The target is the EKC/KEOPS complex subunit CGI121 from Candida glabrata.

Target sequence: MNFKIPQFPDFEISITAFENVTNSESIRSKVATLPYAFLDARMIYSQEQLYAALYRVLVEQNYNKLRTKTIHSEIMLCLSPTSNIGDAFKKFGIKEDSSTVICLHIKDRSDEPELPSLSSIVEGQEISLSKEFINQHRDIGMVGHVYKINGEMIENSTEDQVSSMIVNMIQLRGL

Starting binder sequence: NARKEYYKEQVAKFLALKEAGDRKGMRKLMKEALKRVKKDDEDYAEFAEDLTKAVDEGKEKEYADEFIFILVDMAQ

In silico complex, binder last:
């Protein structure tokens, strides 16, 4: 799916989901050379989480404050509850055993490089990102561990409350 | 520039060592290149230190992809 964040009209965001991915090890070994971010879908709890991270990436880009070398690698840092770059890549990025991934491209309208085809990169079934996809593939245990939301808190909260906790951590990190 | 070419060269050398299964060569290259990352970039210095610790603990194979990632990024 393609969309813009109204505050940043010069950027267009493309999100593509994949199921049954068989070549994550190959993608992972070359991902730094690709104009994409590849996320492990197990770490995405909600659409709101993903949008909050994307909003923050564009804020950092707009103020020339990226800490990573690319706008795409910054997505993983902005998802993270901590400021450690390597930890963010390890926790949110595509893993050797990832079978479900979310691929993101942030297009700057002033810079139109040729994109390599996702069908040439990913061996898997392309699917639209949806709430159903996210709910089916998220690993609540992994998410809770990374964001330090204990199991009792998750059990006693609605999905919207847990999503808001994660969004707050993404928005408030480094304040 | 000479810095970017250094990192590109190290990626190529590391991939050859990894394909050959040369763990001693991998460890040596990782420690040298990560030392330079720490010097060249303060934002990546902690990431480079974490990877150096992993190599010191004998985990160079488990962290090979993270090492490739940091060097390719440094070559941007």

Every structure and binding outcome described here was computed, and none was measured.

Step 1 made the replacements F47I and M74Q in the starting design, which served as the reference, the best design so far. F47, in binder helix 3, rested against target G86 and F89, while M74, in helix 4, only grazed target K69. Predicted affinity decreased sharply. The binder could not be placed with confidence. Isoleucine may have covered the phenylalanine's patch poorly, but either replacement could have been responsible.

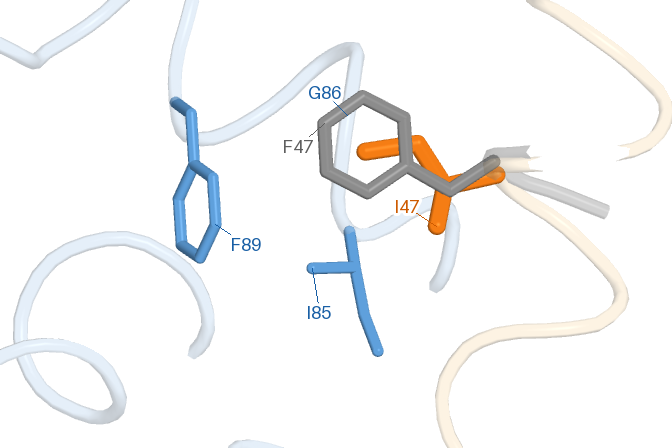
F47I beside target I85, G86 and F89, with the old side chain in gray, the new one in orange and target residues in blue. Each close-up shows one of several predicted models, with close polar atoms joined by dashes; some don't hold up in repeat predictions, and the text doesn't count them.

Step 2 tried E46Y in helix 3, where the glutamate formed a hydrogen bond with target N84. The replacement was predicted to be strongly deleterious. No reliable binding arrangement emerged, which suggests that a bulky ring could not stand in for the flexible acid at this polar contact.

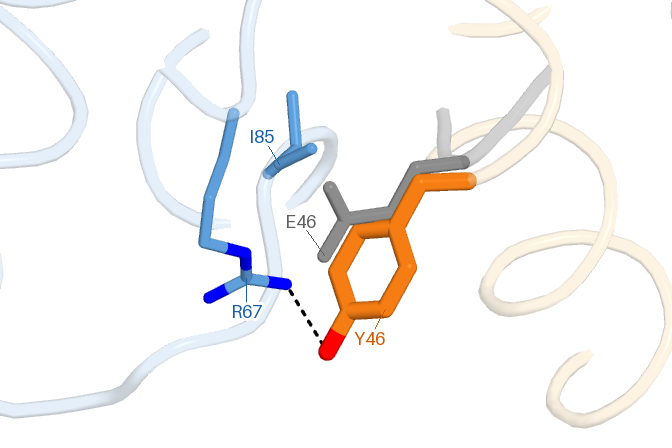
E46Y with target R67 and I85, the old binder overlaid on the new pose.

Step 3 combined D43Y, D50N and D73Q. In helix 3, D43 lay against target R67 in a salt bridge and D50 brushed target N84; in helix 4, D73 leaned on target K69. Predicted affinity was much lower, and the binder's position was uncertain. Removing several acids opposite a site rich in arginine and lysine may have weakened the attraction, though the replacements could not be judged separately.

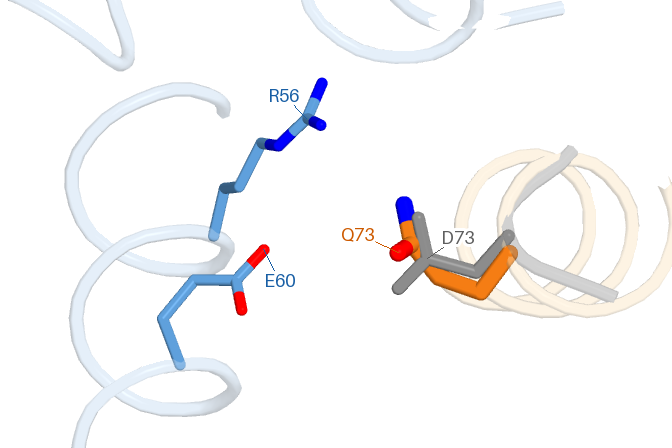
D73Q with target R56 and E60, the old binder overlaid on the new pose.

Step 4 paired D65Y with V72F in helix 4. D65 made a salt bridge with target R28 while sitting near the like charge of target E96, and V72 touched target A32 and T33. The pair was expected to reduce affinity. The modelled complex was too uncertain to show how either ring was accommodated.

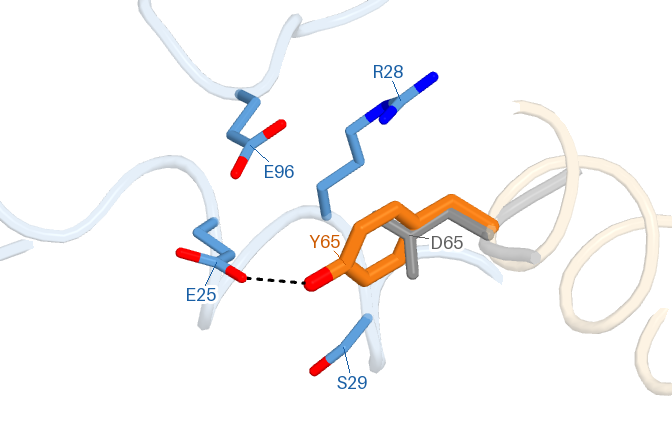
D65Y with target E25, R28, S29 and E96.

Step 5 introduced V72K alone, changing the valine that met target A32 and T33. Predicted affinity decreased steeply, with no dependable placement of the binder. A long, charged side chain probably suited this small, largely nonpolar patch poorly, since shielding a charge from water is costly.

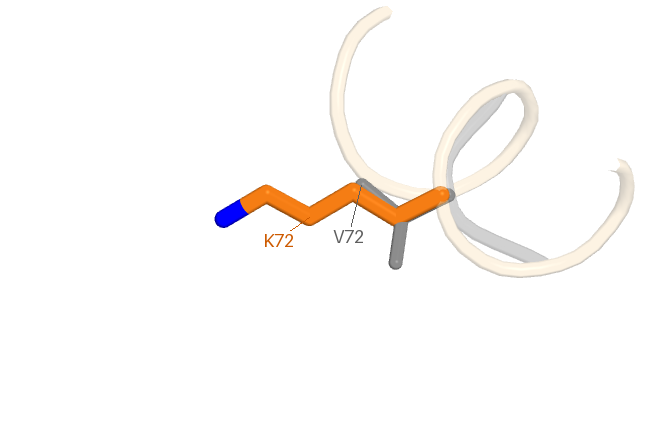
V72K, the old binder overlaid on the new pose, with no target residue near enough to draw.

Step 6 made D43N and I70M. D43 paired with target R67, whereas I70, in helix 4, had no consistent contact with the target. The combination was predicted to be neutral and was not kept. N43 still lay against target R67 and now hydrogen-bonded to its backbone, which may have compensated for the lost salt bridge.

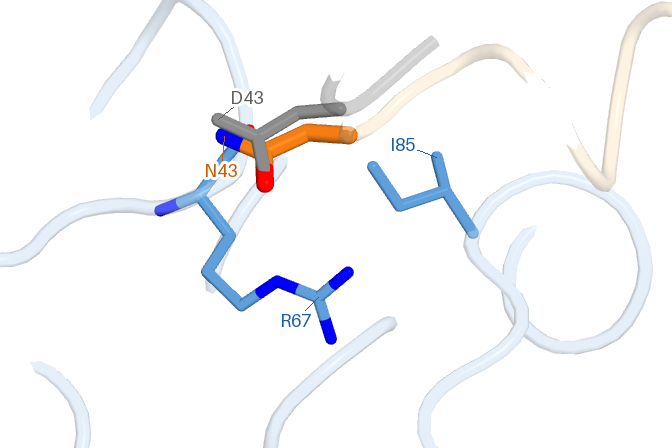
D43N with target R67 and I85.

Step 7 brought together D41E, D43F and F47S. The loop residue D41 formed a salt bridge with target K69, D43 did so with target R67, and F47 covered target G86 and F89. Predicted affinity was about unchanged, so the reference stood. E41 kept its salt bridge, F43 lay against target R67, L77 and I85, and S47 hydrogen-bonded to target N84 and the backbone of G86. Binder Y44 lost some packing, and E46 lost its hydrogen bond. The gains and losses plausibly cancelled.

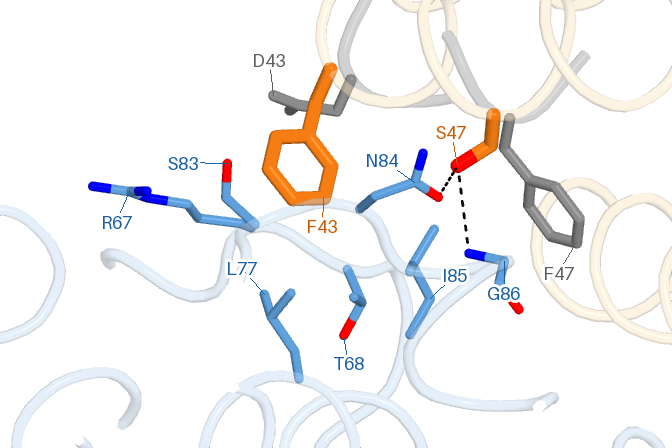
D43F and F47S with target R67, L77, N84, I85 and G86.

Step 8 tested D73W, at the aspartate resting on target K69. This was expected to reduce affinity greatly. No trustworthy contacts could be read from the prediction, but tryptophan may simply have been too large for the available space.

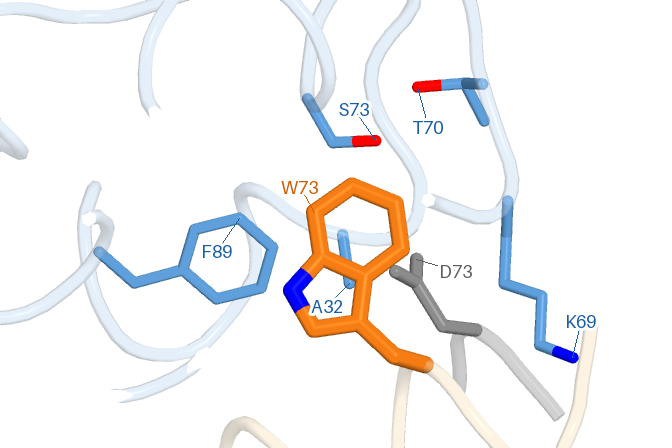
D73W with target A32, K69, T70, S73 and F89.

Step 9 combined D41W and D50V, replacing the salt-bridge partner of target K69 and the aspartate that skimmed target N84. Predicted affinity was far lower, and the binding mode was unresolved. Both replacements put hydrophobic groups opposite polar partners, a plausible mismatch in either case.

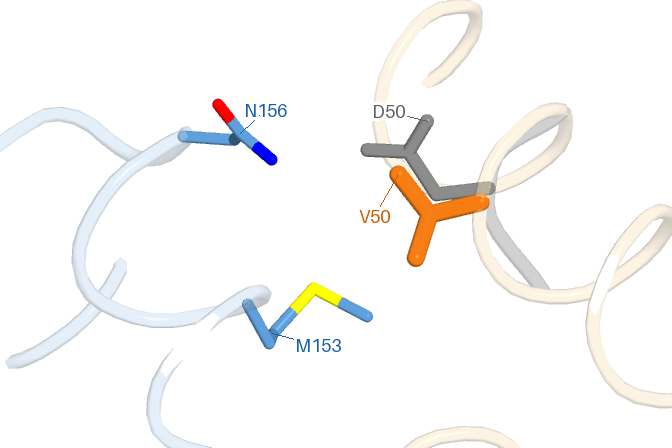
D50V with target M153 and N156, the old binder overlaid on the new pose.

Step 10 made E66L and D73H in helix 4, where E66 formed a salt bridge with target R28 and D73 touched target K69. The pair was predicted to be neutral and was set aside. L66 made only glancing contact with target R28 and F89, while H73 reached target A32 as well as K69. Binder Y63 also met target K90. The added packing may have offset the missing charge pair.

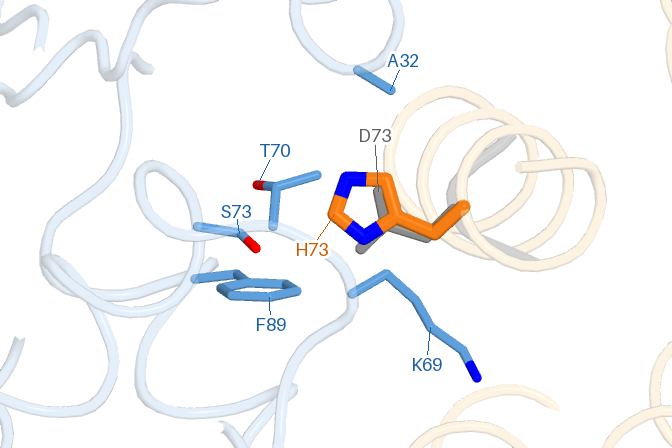
D73H with target A32, K69, T70, S73 and F89.

Step 11 tried D50T and M74E, at residues that made only marginal contact with target N84 and K69, respectively. Predicted affinity decreased greatly, and no convincing complex was obtained. Such light contacts did not explain so large a loss. An effect on the binder's own helices was one possibility.

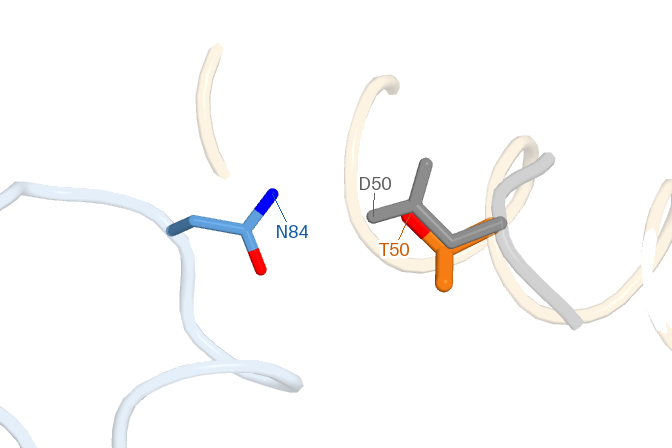
D50T with target N84.

Step 12 isolated V72F, at the valine facing target A32 and T33. Predicted affinity was lower. F72 touched the same residues, while binder Q76 lost its contact with target K69 and binder E46 settled against target N84. The larger ring found no new partner and may have displaced the binder's end. Together with V72K, this pointed to a preference for a compact nonpolar side chain.

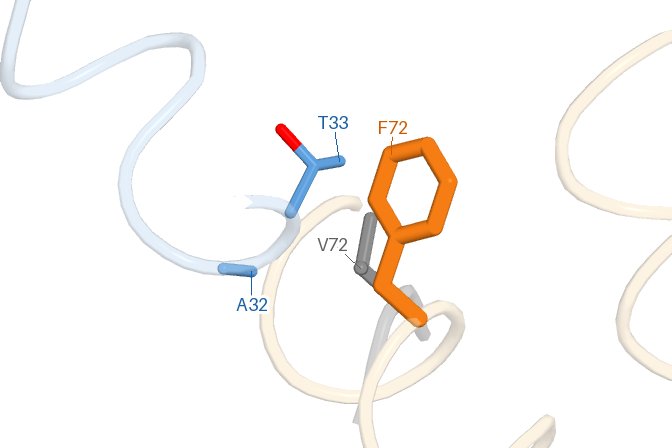
V72F with target A32 and T33.

Step 13 isolated D65Y, at the aspartate paired with target R28 and close to target E96. It was predicted to be strongly deleterious, and the binder had no well-defined position. Any relief of repulsion from target E96 was apparently outweighed by the ring's bulk or the loss of the acid. The same replacement had cost less alongside V72F, so these predicted effects did not simply add.

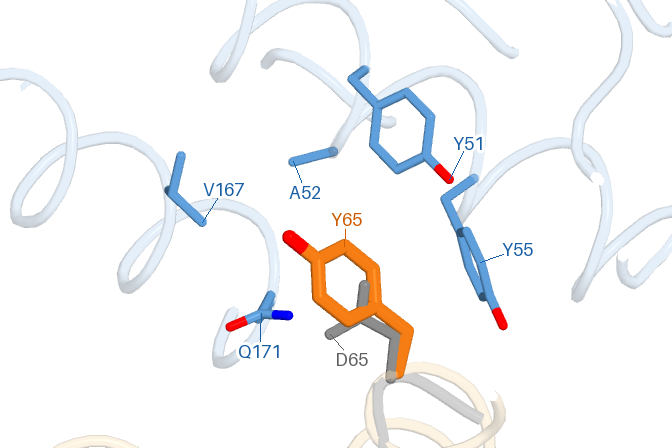
D65Y with target Y51, A52, Y55, V167 and Q171, the old binder overlaid on the new pose.

Step 14 made E66Y, at the other acid paired with target R28. Predicted affinity increased slightly, and this design became the reference. Y66 hydrogen-bonded to target R28 and lay against R28, F89 and K90. Binder Y63 also reached target K90, although Y44 lost its hydrogen bond to the backbone of target K69. Tyrosine probably helped by adding packing surface while preserving a polar link to the arginine.

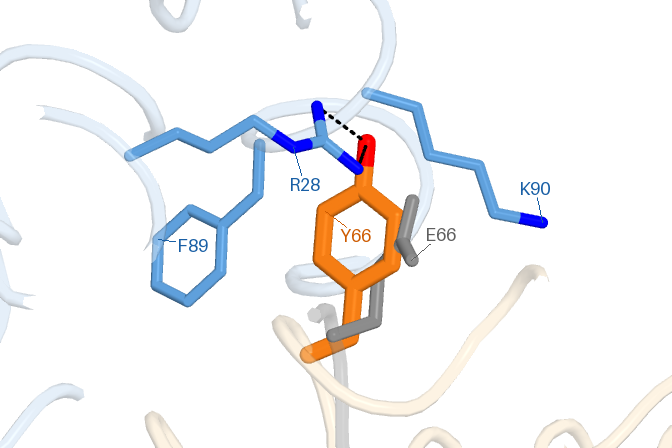
E66Y with target R28, F89 and K90.

Step 15 applied D43N, Y66D and D73Q to that reference. D43 paired with target R67, Y66 contacted target R28, F89 and K90, and D73 touched target K69. Predicted affinity was higher, and all three replacements were carried forward.

N43 hydrogen-bonded to the backbone of target R67, and D66 restored a salt bridge with target R28. Q73 kept the contact with target K69, reached F89 and hydrogen-bonded to S73 of the target. Elsewhere, binder Y44 regained its backbone hydrogen bond and D50 formed a hydrogen bond with target N84, while binder Y63, D65 and F69 each lost some packing. Glutamine's longer reach was a plausible contributor, but D73Q was never tested alone and had also been part of the unfavorable step 3.

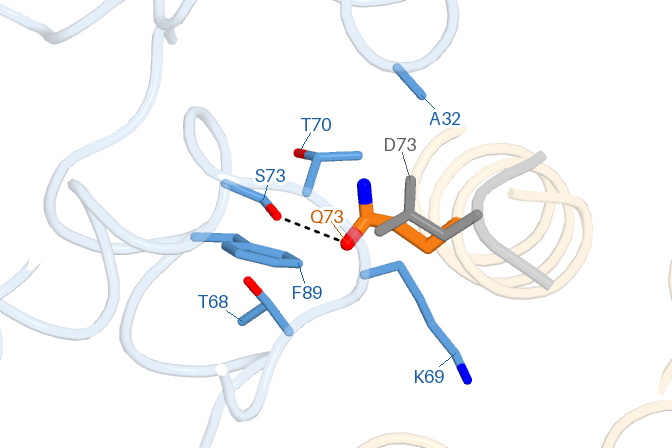
D73Q with target A32, T68, K69, T70, S73 and F89.

Step 16 combined E46L, D65L and Q76N. E46 lay against target N84 and hydrogen-bonded to it, D65 paired with target R28, and the terminal Q76 rested on target K69 and T70. The set was expected to reduce affinity severely. The prediction gave no reliable interface. Losing the acids fitted the earlier single replacements at binder positions 46 and 65, although shortening Q76 could also have contributed.

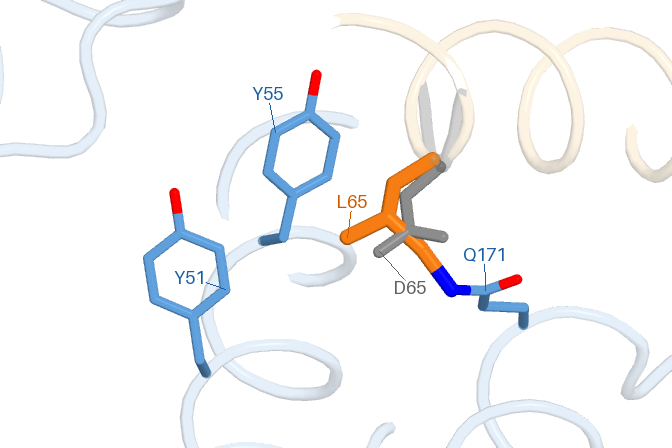
D65L with target Y51, Y55 and Q171, the old binder overlaid on the new pose.

Step 17 reversed a charge with E32K in binder helix 2, at a residue with no lasting target contact. The replacement was predicted to be neutral and was not retained. K32 also stayed off the interface. Binder D50 lost its hydrogen bond to target N84, while D65 met target S29 and lost both its salt bridge to R28 and its proximity to E96. That salt bridge thus seemed dispensable here, perhaps because a repulsion disappeared with it.

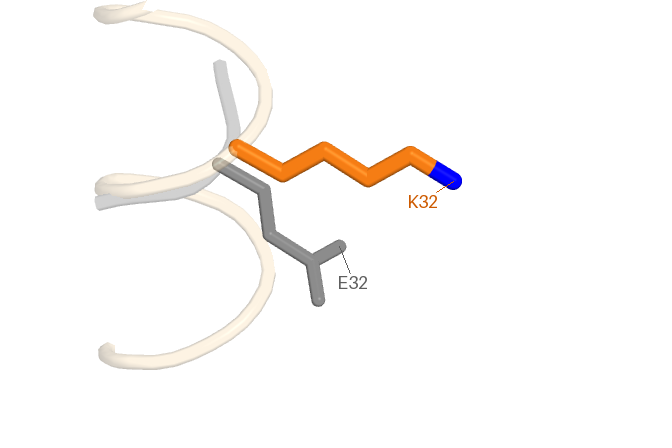
E32K, with no target residue near enough to draw.

Step 18 paired R3I in helix 1 with I70M in helix 4, where neither original residue touched the target consistently. The pair was predicted to be beneficial and gave the new reference. Neither new side chain made steady contact, and binder M74 lost its contact with target K69, so the interface did not explain the gain. An effect on the binder's fold or overall charge was possible. I70M had appeared in the neutral step 6, but in a different setting, so R3I could not be credited alone.

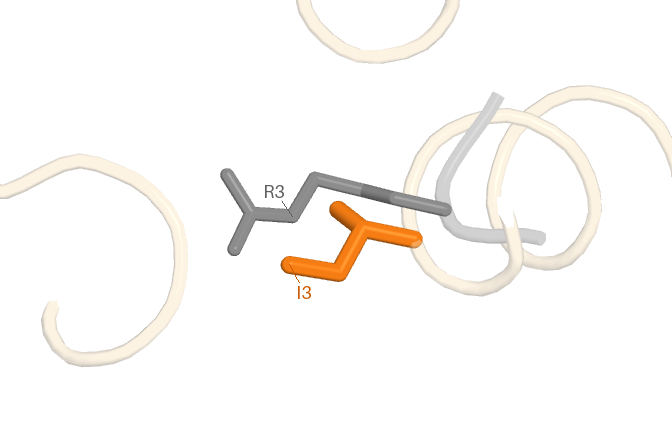
R3I, with no target residue near enough to draw.

Step 19 tried N43D and D66Y. N43 lay against target R67 and hydrogen-bonded to its backbone, and D66 by now formed salt bridges with target R28 and K90. Predicted affinity was essentially the same, and the reference was kept. D43 regained the salt bridge with target R67, while Y66 hydrogen-bonded to target R28 and leaned on K90. Binder Y63 gained a hydrogen bond to target K90, and Q73 lost contact with target F89. The two sets of interactions appeared to be of similar worth.

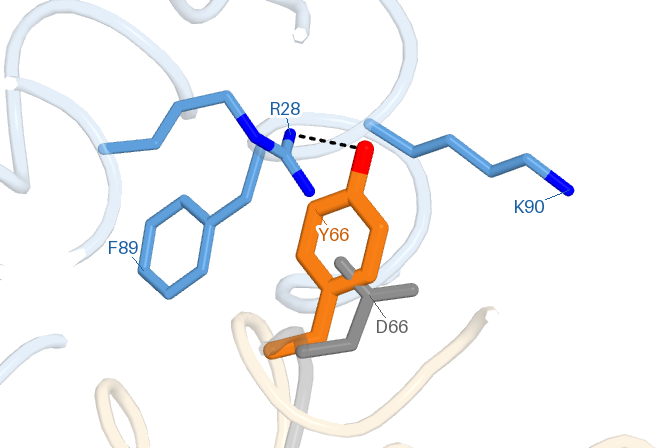
D66Y with target R28, F89 and K90.

The best design overall came from step 18 and differed from the start by R3I, D43N, E66D, I70M and D73Q. Its predicted affinity was much higher than that of the starting design, and its interface was modelled with moderate confidence.

Final binder sequence: NAIKEYYKEQVAKFLALKEAGDRKGMRKLMKEALKRVKKDDENYAEFAEDLTKAVDEGKEKEYADDFIFMLVQMAQ

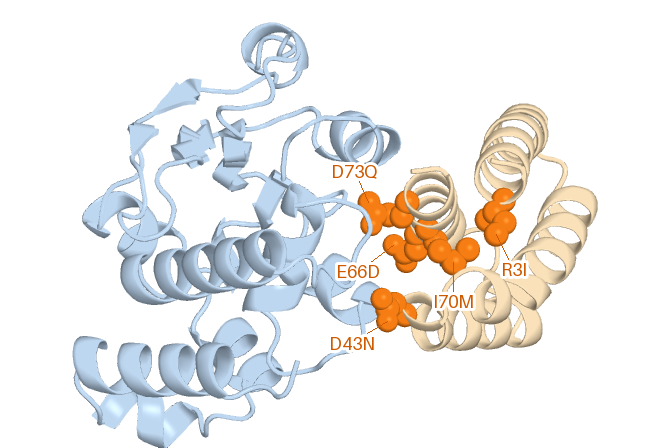
The final complex, with the target in pale blue, the binder in pale orange and the side chains that differ from the start as orange spheres.

For this target, the predictions favored a binder whose helices 3 and 4 offered nonpolar packing surrounded by acids and amides. Binder Y44 lay on target T68, K69 and I85, F47 on target G86 and F89, and F69 on target V31, A32 and F89. Y44 and F69 were never varied, so their importance was inferred from contacts alone, and serine was tolerated at 47 alongside D41E and D43F. Binder position 72 did best with a compact valine against target A32 and T33.

Around this packing, the predictions favored acids at binder position 41, facing target K69, at 46 and 50, facing target N84, and at 65, facing target R28, although the evidence for 41 and 50 came only from combined replacements. Binder position 66 accepted an acid or a tyrosine toward target R28 and K90, and position 43 accepted asparagine, aspartate or, in one combination, phenylalanine against target R67. The best design also had glutamine at 73, reaching target K69, S73 and F89, and carried I3 and M70 outside the steady contacts.

The predictions argued most directly against tyrosine at binder position 46 or 65, lysine or phenylalanine at 72, and tryptophan at 73. Every combination that replaced binder D50 or M74 was also predicted to be strongly deleterious, a reason for caution even where a residue made little contact with the target.